How does a protein grip a surface made largely of loops, where greasy side chains lie among exposed backbone groups and acidic residues? It has to cover the hydrocarbon without stranding polar groups that would otherwise bond to water. An NADH-flavin reductase from Betaproteobacteria poses this problem here to a nanobody. The structures and binding effects that follow are computed estimates, which only experiment could confirm.

The target sequence is: MVVGGAGSLEVAPGVQLVDTPEFPEQWKASALGAREALNLLRAETELNWTLLSPSAMLQPGQRTGQFRLGKDQLLVDAEGNSHISVEDYAVAMIDELEKGEHPRSRFTVGY

The starting nanobody is: QVQLVESGGGPVEAGGSLRLSCAASGRTAYINRMAWFRQAPGKEREFLSVLVGLIDSTSIADSVKGRFTMSRDPAKITVYLQMNGLKPEDTAVYYCAADLNYFLSRSDDPAAYGDWGQGTQVTVSS

Residues are numbered sequentially along each chain, without antibody conventions. At the outset, the binder's CDR3 lays Tyr102, Phe103 and Leu104 across a mostly nonpolar patch, while residues from all three CDRs meet the target's Glu79–Gly80 loop. Each mutant is made from, and compared with, the current lead, initially this starting design.

Once R33D and Y102F are made together, binding is expected to fall sharply, and no reliable pose emerges. In the current lead, the binder's Arg33 hydrogen-bonds to the backbone of target Glu79, and its Tyr102 rests on target Val11, Leu17 and Leu74. Aspartate brings negative charge toward an acidic loop and phenylalanine lacks the hydroxyl, but their effects cannot be separated.

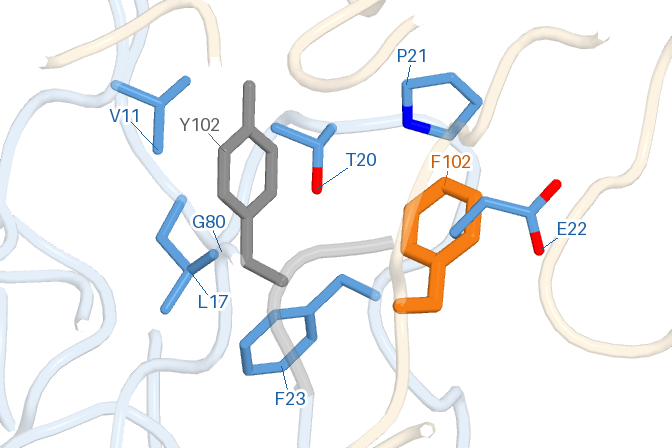
Y102F laid onto the earlier pose near target Val11, Leu17 and Phe23, with the old side chain gray, the new one orange and target residues blue. The close-ups each come from a single predicted structure, whose polar contacts are dashed; a bond that most other predictions lack is treated as absent in the text.

Put simply, V52E is predicted to make the binder stick far less tightly. Its Val52 lies against target Glu79 and Gly80, whereas the mutant finds no dependable placement. A carboxylate here would probably lose water while approaching the like charges of target Asp77 and Glu79.

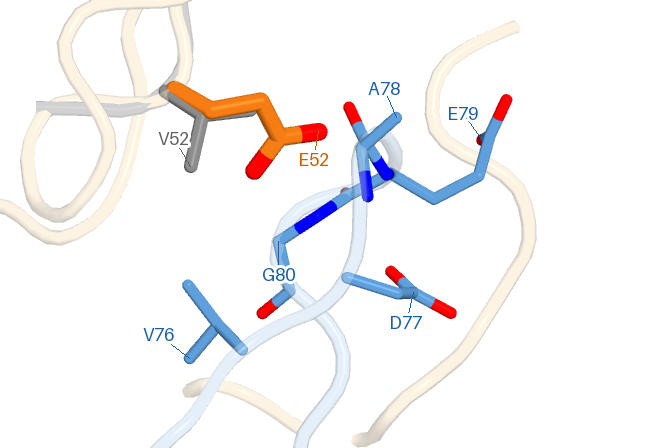
V52E laid onto the earlier pose beside target Asp77, Glu79 and Gly80.

In this binder, R33A with Y102V greatly reduces predicted binding, leaving the pose uncertain. Alanine cannot supply arginine's side-chain hydrogen bonds, and valine offers the target's nonpolar patch much less surface than tyrosine. Either loss could be responsible.

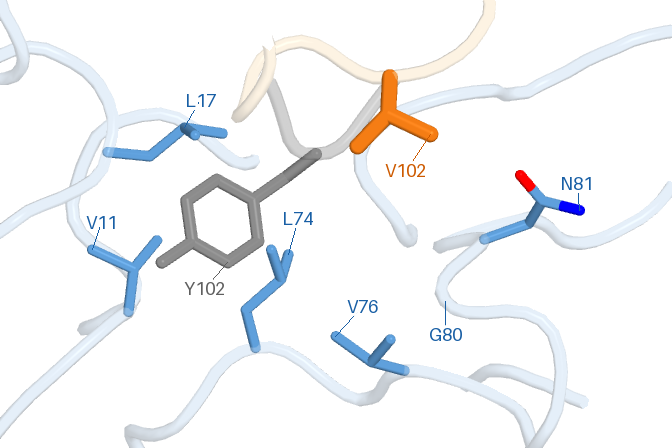
Y102V with target Val11, Leu17, Leu74 and Val76.

Y102H with L104T gives a much worse binder by prediction, again without a trustworthy pose. The binder's Leu104 normally touches target Met57, Asn81 and His83. Both swaps introduce smaller, more polar side chains, which may together weaken the nonpolar face of CDR3.

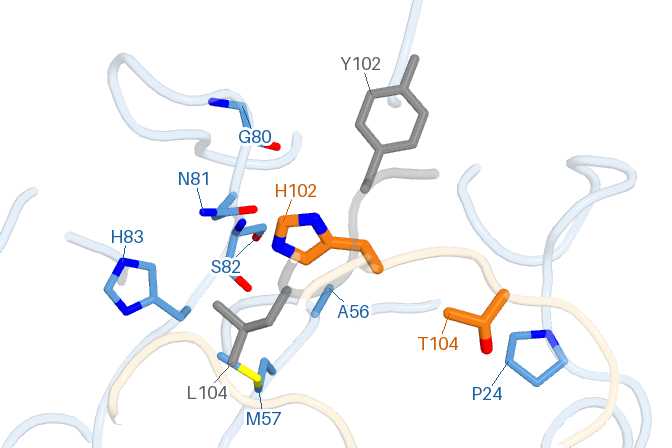
Y102H and L104T with target Met57, Asn81, Ser82 and His83.

The model estimates that F103V diminishes binding. The binder's Phe103 spans target Phe23, Pro24, Trp27, Ala56 and Met57. Valine keeps Phe23 and Pro24 and picks up Leu17, but lets go of the rest, while hydrogen bonds elsewhere rearrange. It seems too small to bridge this pocket.

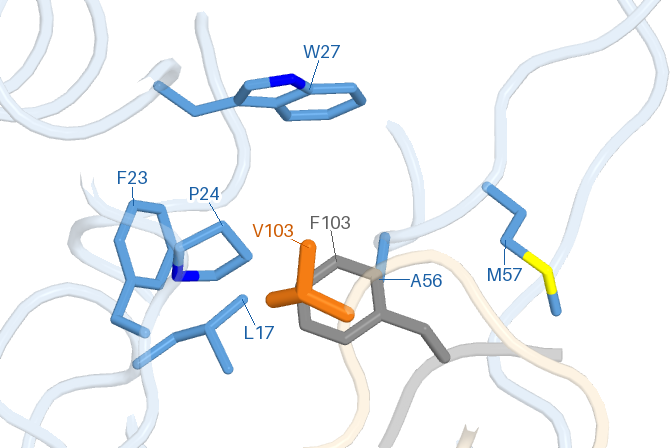
F103V among target Leu17, Phe23, Pro24, Trp27 and Met57.

Predicted binding deteriorates after L54Y and F103W. The binder's Tyr54 keeps leucine's contacts with target Val11 and Val76, loses Gln73 and hydrogen-bonds to the Leu74 backbone. Its Trp103 retains only target Ala56. The pose shifts, and a new salt bridge from binder Arg106 to target Glu79 does not compensate. Excess bulk is a plausible cause, though neither swap is tested alone.

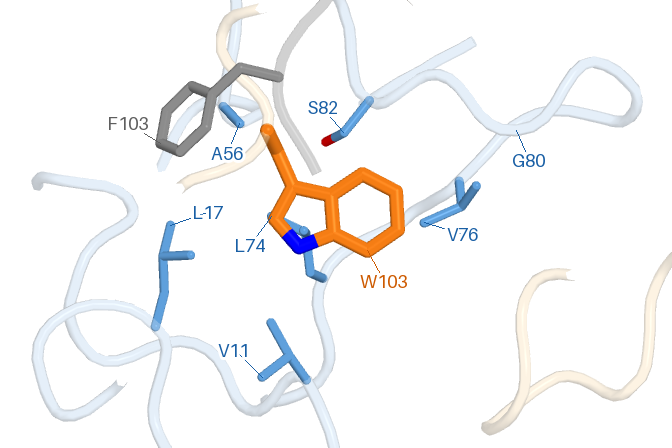
F103W with target Leu17, Ala56 and Leu74.

With S107K, binding is expected to increase, and this mutant becomes the current lead. The binder's Ser107 hydrogen-bonds to target Glu79 through both backbone and side chain. Lysine gives up those bonds and lies against the glutamate instead. No salt bridge appears in this structure, but a positive charge beside an acidic loop may still help.

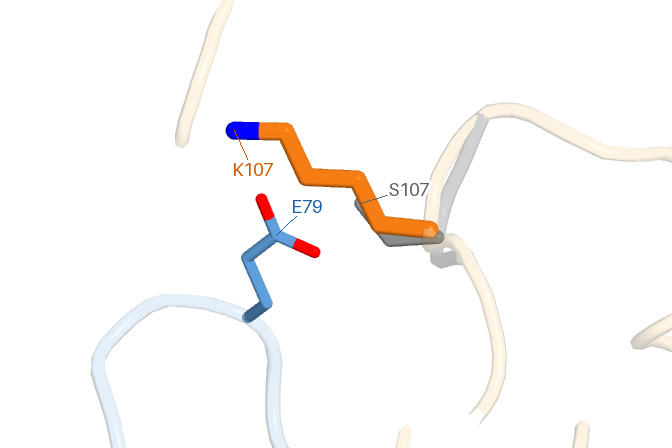
S107K beside target Glu79.

S105M is predicted to loosen the binder's hold considerably. Like serine, the binder's Met105 makes a backbone hydrogen bond to target Asn81, and its Leu54 even gains contact with target Leu74. The contacts do not explain the loss.

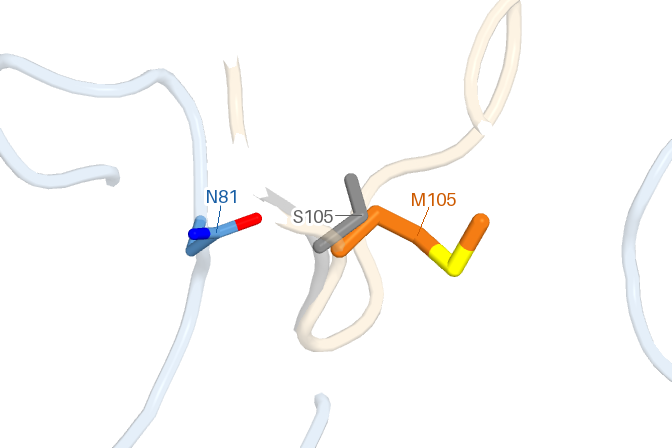
S105M beside target Asn81.

In this binder, Y30I with V52I boosts predicted binding, and both swaps join S107K in the current lead. The binder's Ile30 keeps target Pro21 but loses tyrosine's contacts with Val15 and Thr20, while its Ile52 covers target Glu79 and Gly80 as valine does. Binder Arg33 no longer leans on Gly80, but Lys107 now forms a salt bridge and a backbone hydrogen bond with target Glu79. Better seating against this loop may explain the gain, which cannot be assigned to either swap.

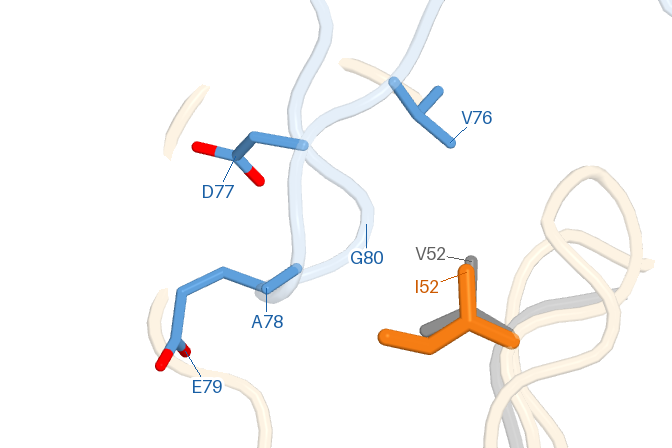
V52I against target Ala78, Glu79 and Gly80.

R33S yields a worse binder in the calculation. The binder's Arg33 reaches the backbone of target Glu79, whereas serine makes no lasting contact. Binder Lys107 also loses its whole hold on Glu79, and fresh nonpolar contacts elsewhere do not make up for it. The arginine therefore appears to help position the binder on the acidic loop.

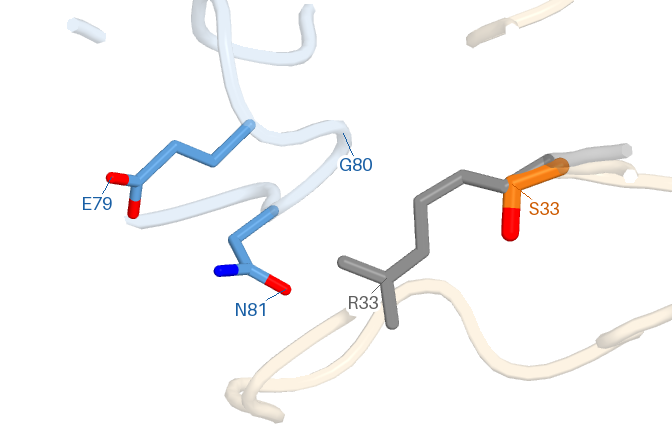
R33S near target Glu79, Gly80 and Asn81.

The model estimates that F103Y with K107R weakens binding. The binder's Tyr103 keeps most of the phenylalanine contacts but loses target Phe23. Its Arg107 preserves lysine's interactions with target Glu79 and adds a hydrogen bond to the Ala78 backbone. A hydroxyl may suit the nonpolar pocket poorly, although a cost from arginine cannot be excluded.

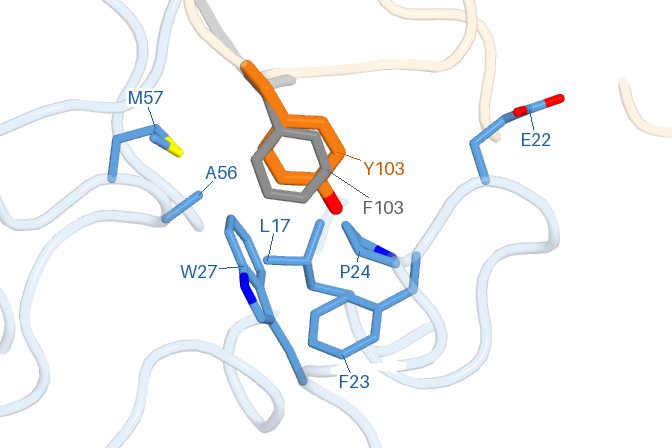
F103Y among target Phe23, Pro24, Trp27, Ala56 and Met57.

Binding after Y102D is predicted to drop steeply, with no credible pose. The binder's Tyr102 both covers target Val11, Leu17 and Leu74 and pairs backbone to backbone with target Ser82. Aspartate could in principle keep that backbone bond, so the likelier problem is a short, charged side chain where a ring meets hydrocarbon.

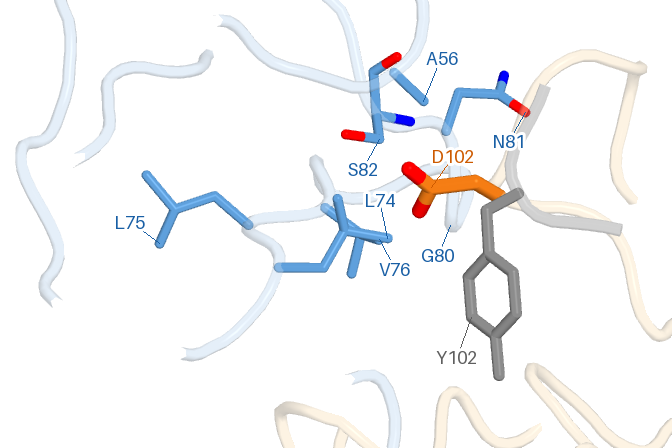
Y102D laid onto the earlier pose near target Leu74, Val76 and Ser82.

Once G53R is introduced, binding is expected to rise, and the current lead takes on this swap too. The binder's Gly53 has no persistent contact, but arginine hydrogen-bonds to the backbone of target Val11. Binder Ile30 also settles against target Val11 and Val15. The long side chain seems to recruit an available backbone group and steady the neighboring packing.

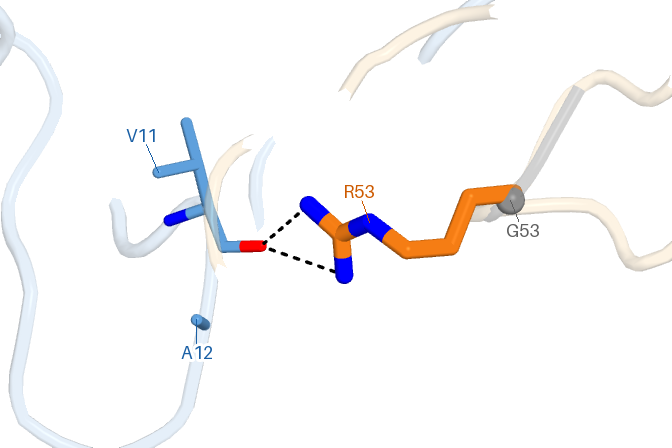
G53R with target Val11 and Ala12.

Put simply, L54T should make the binder stick less tightly, according to the model. Its Leu54 rests on target Gln73 and Val76, while threonine only grazes Val11 and Val76. Binder Tyr102 and Phe103 each gain a little contact, but leucine's nonpolar reach is apparently worth more.

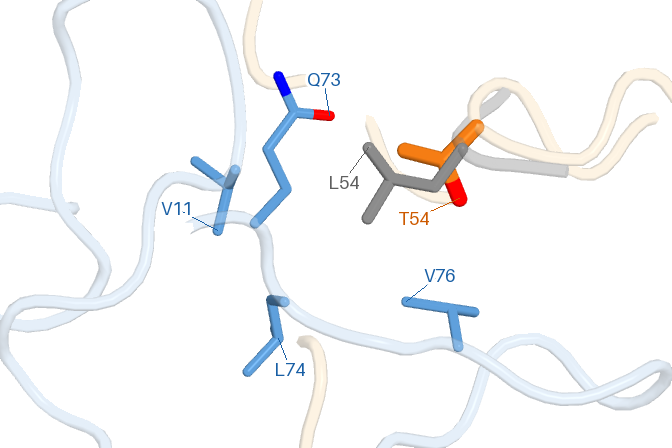
L54T near target Val11, Gln73 and Val76.

In this binder, F103V reduces predicted binding, as it does in the starting design. This time the binder's Val103 holds target Trp27 and Met57 and loses Phe23, Pro24 and Ala56. Valine thus covers a different part of the pocket in each background, supporting the inference that it cannot span what phenylalanine does.

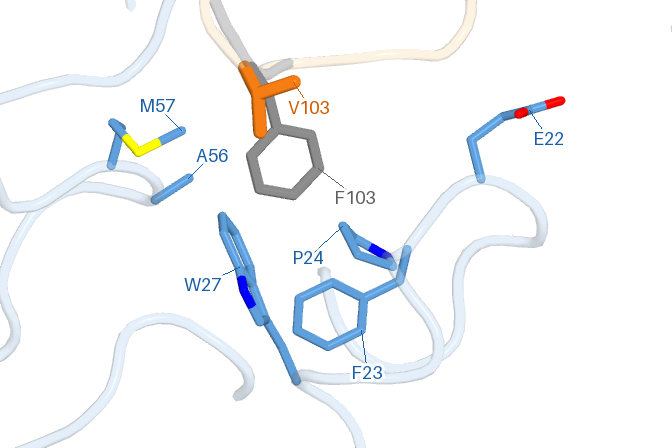
F103V among target Phe23, Pro24, Trp27 and Met57.

I52A makes for a poorer binder by prediction. The binder's Ile52 sits against target Ala78, Glu79 and Gly80, which alanine merely brushes. Binder Asn32 and Arg33 gain contact with target Gly80, but Ile30 loses target Val11 and Lys107 loses its backbone bond to Glu79. A substantial uncharged side chain seems to support this loop best.

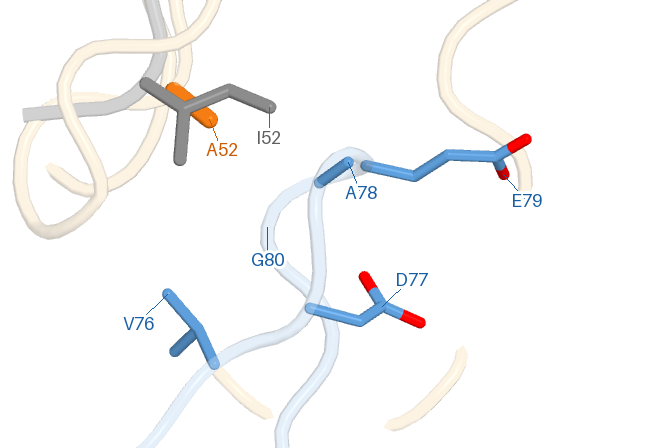
I52A beside target Ala78, Glu79 and Gly80.

The best design overall carries Y30I, V52I, G53R and S107K. It is predicted to bind far better than the start, with a confidently modelled interface.

Its sequence is: QVQLVESGGGPVEAGGSLRLSCAASGRTAIINRMAWFRQAPGKEREFLSVLIRLIDSTSIADSVKGRFTMSRDPAKITVYLQMNGLKPEDTAVYYCAADLNYFLSRKDDPAAYGDWGQGTQVTVSS

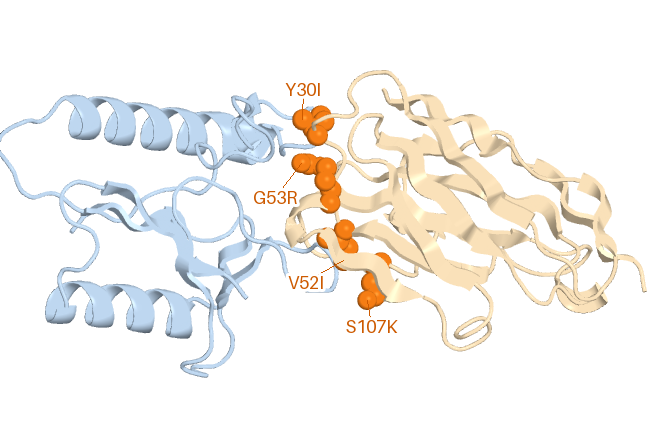
The final complex, with the target pale blue, the binder pale orange and side chains that differ from the start as orange spheres.

For this target, the predictions favor a nonpolar center held by polar contacts at the edges. In the binder's CDR3, they favor Tyr102 over target Val11, Leu17 and Leu74, and Phe103 across the pocket lined by target Phe23, Trp27 and Met57. Binder Leu104 and Ser105 are best retained beside target Asn81, though the leucine is never changed alone. At the target's acidic loop, the preferred binder residues are the positively charged Arg33 and Lys107, with aliphatic Ile52 for packing. Toward target Val11, binder Arg53 supplies a hydrogen bond, and Ile30 and Leu54 add nonpolar cover nearby.

The predictions argue against acidic side chains at binder positions 52 and 102, small ones at 33, 52, 54 and 103, and methionine at 105. Tyrosine and tryptophan at 103 also warrant caution, although each appears only alongside another swap.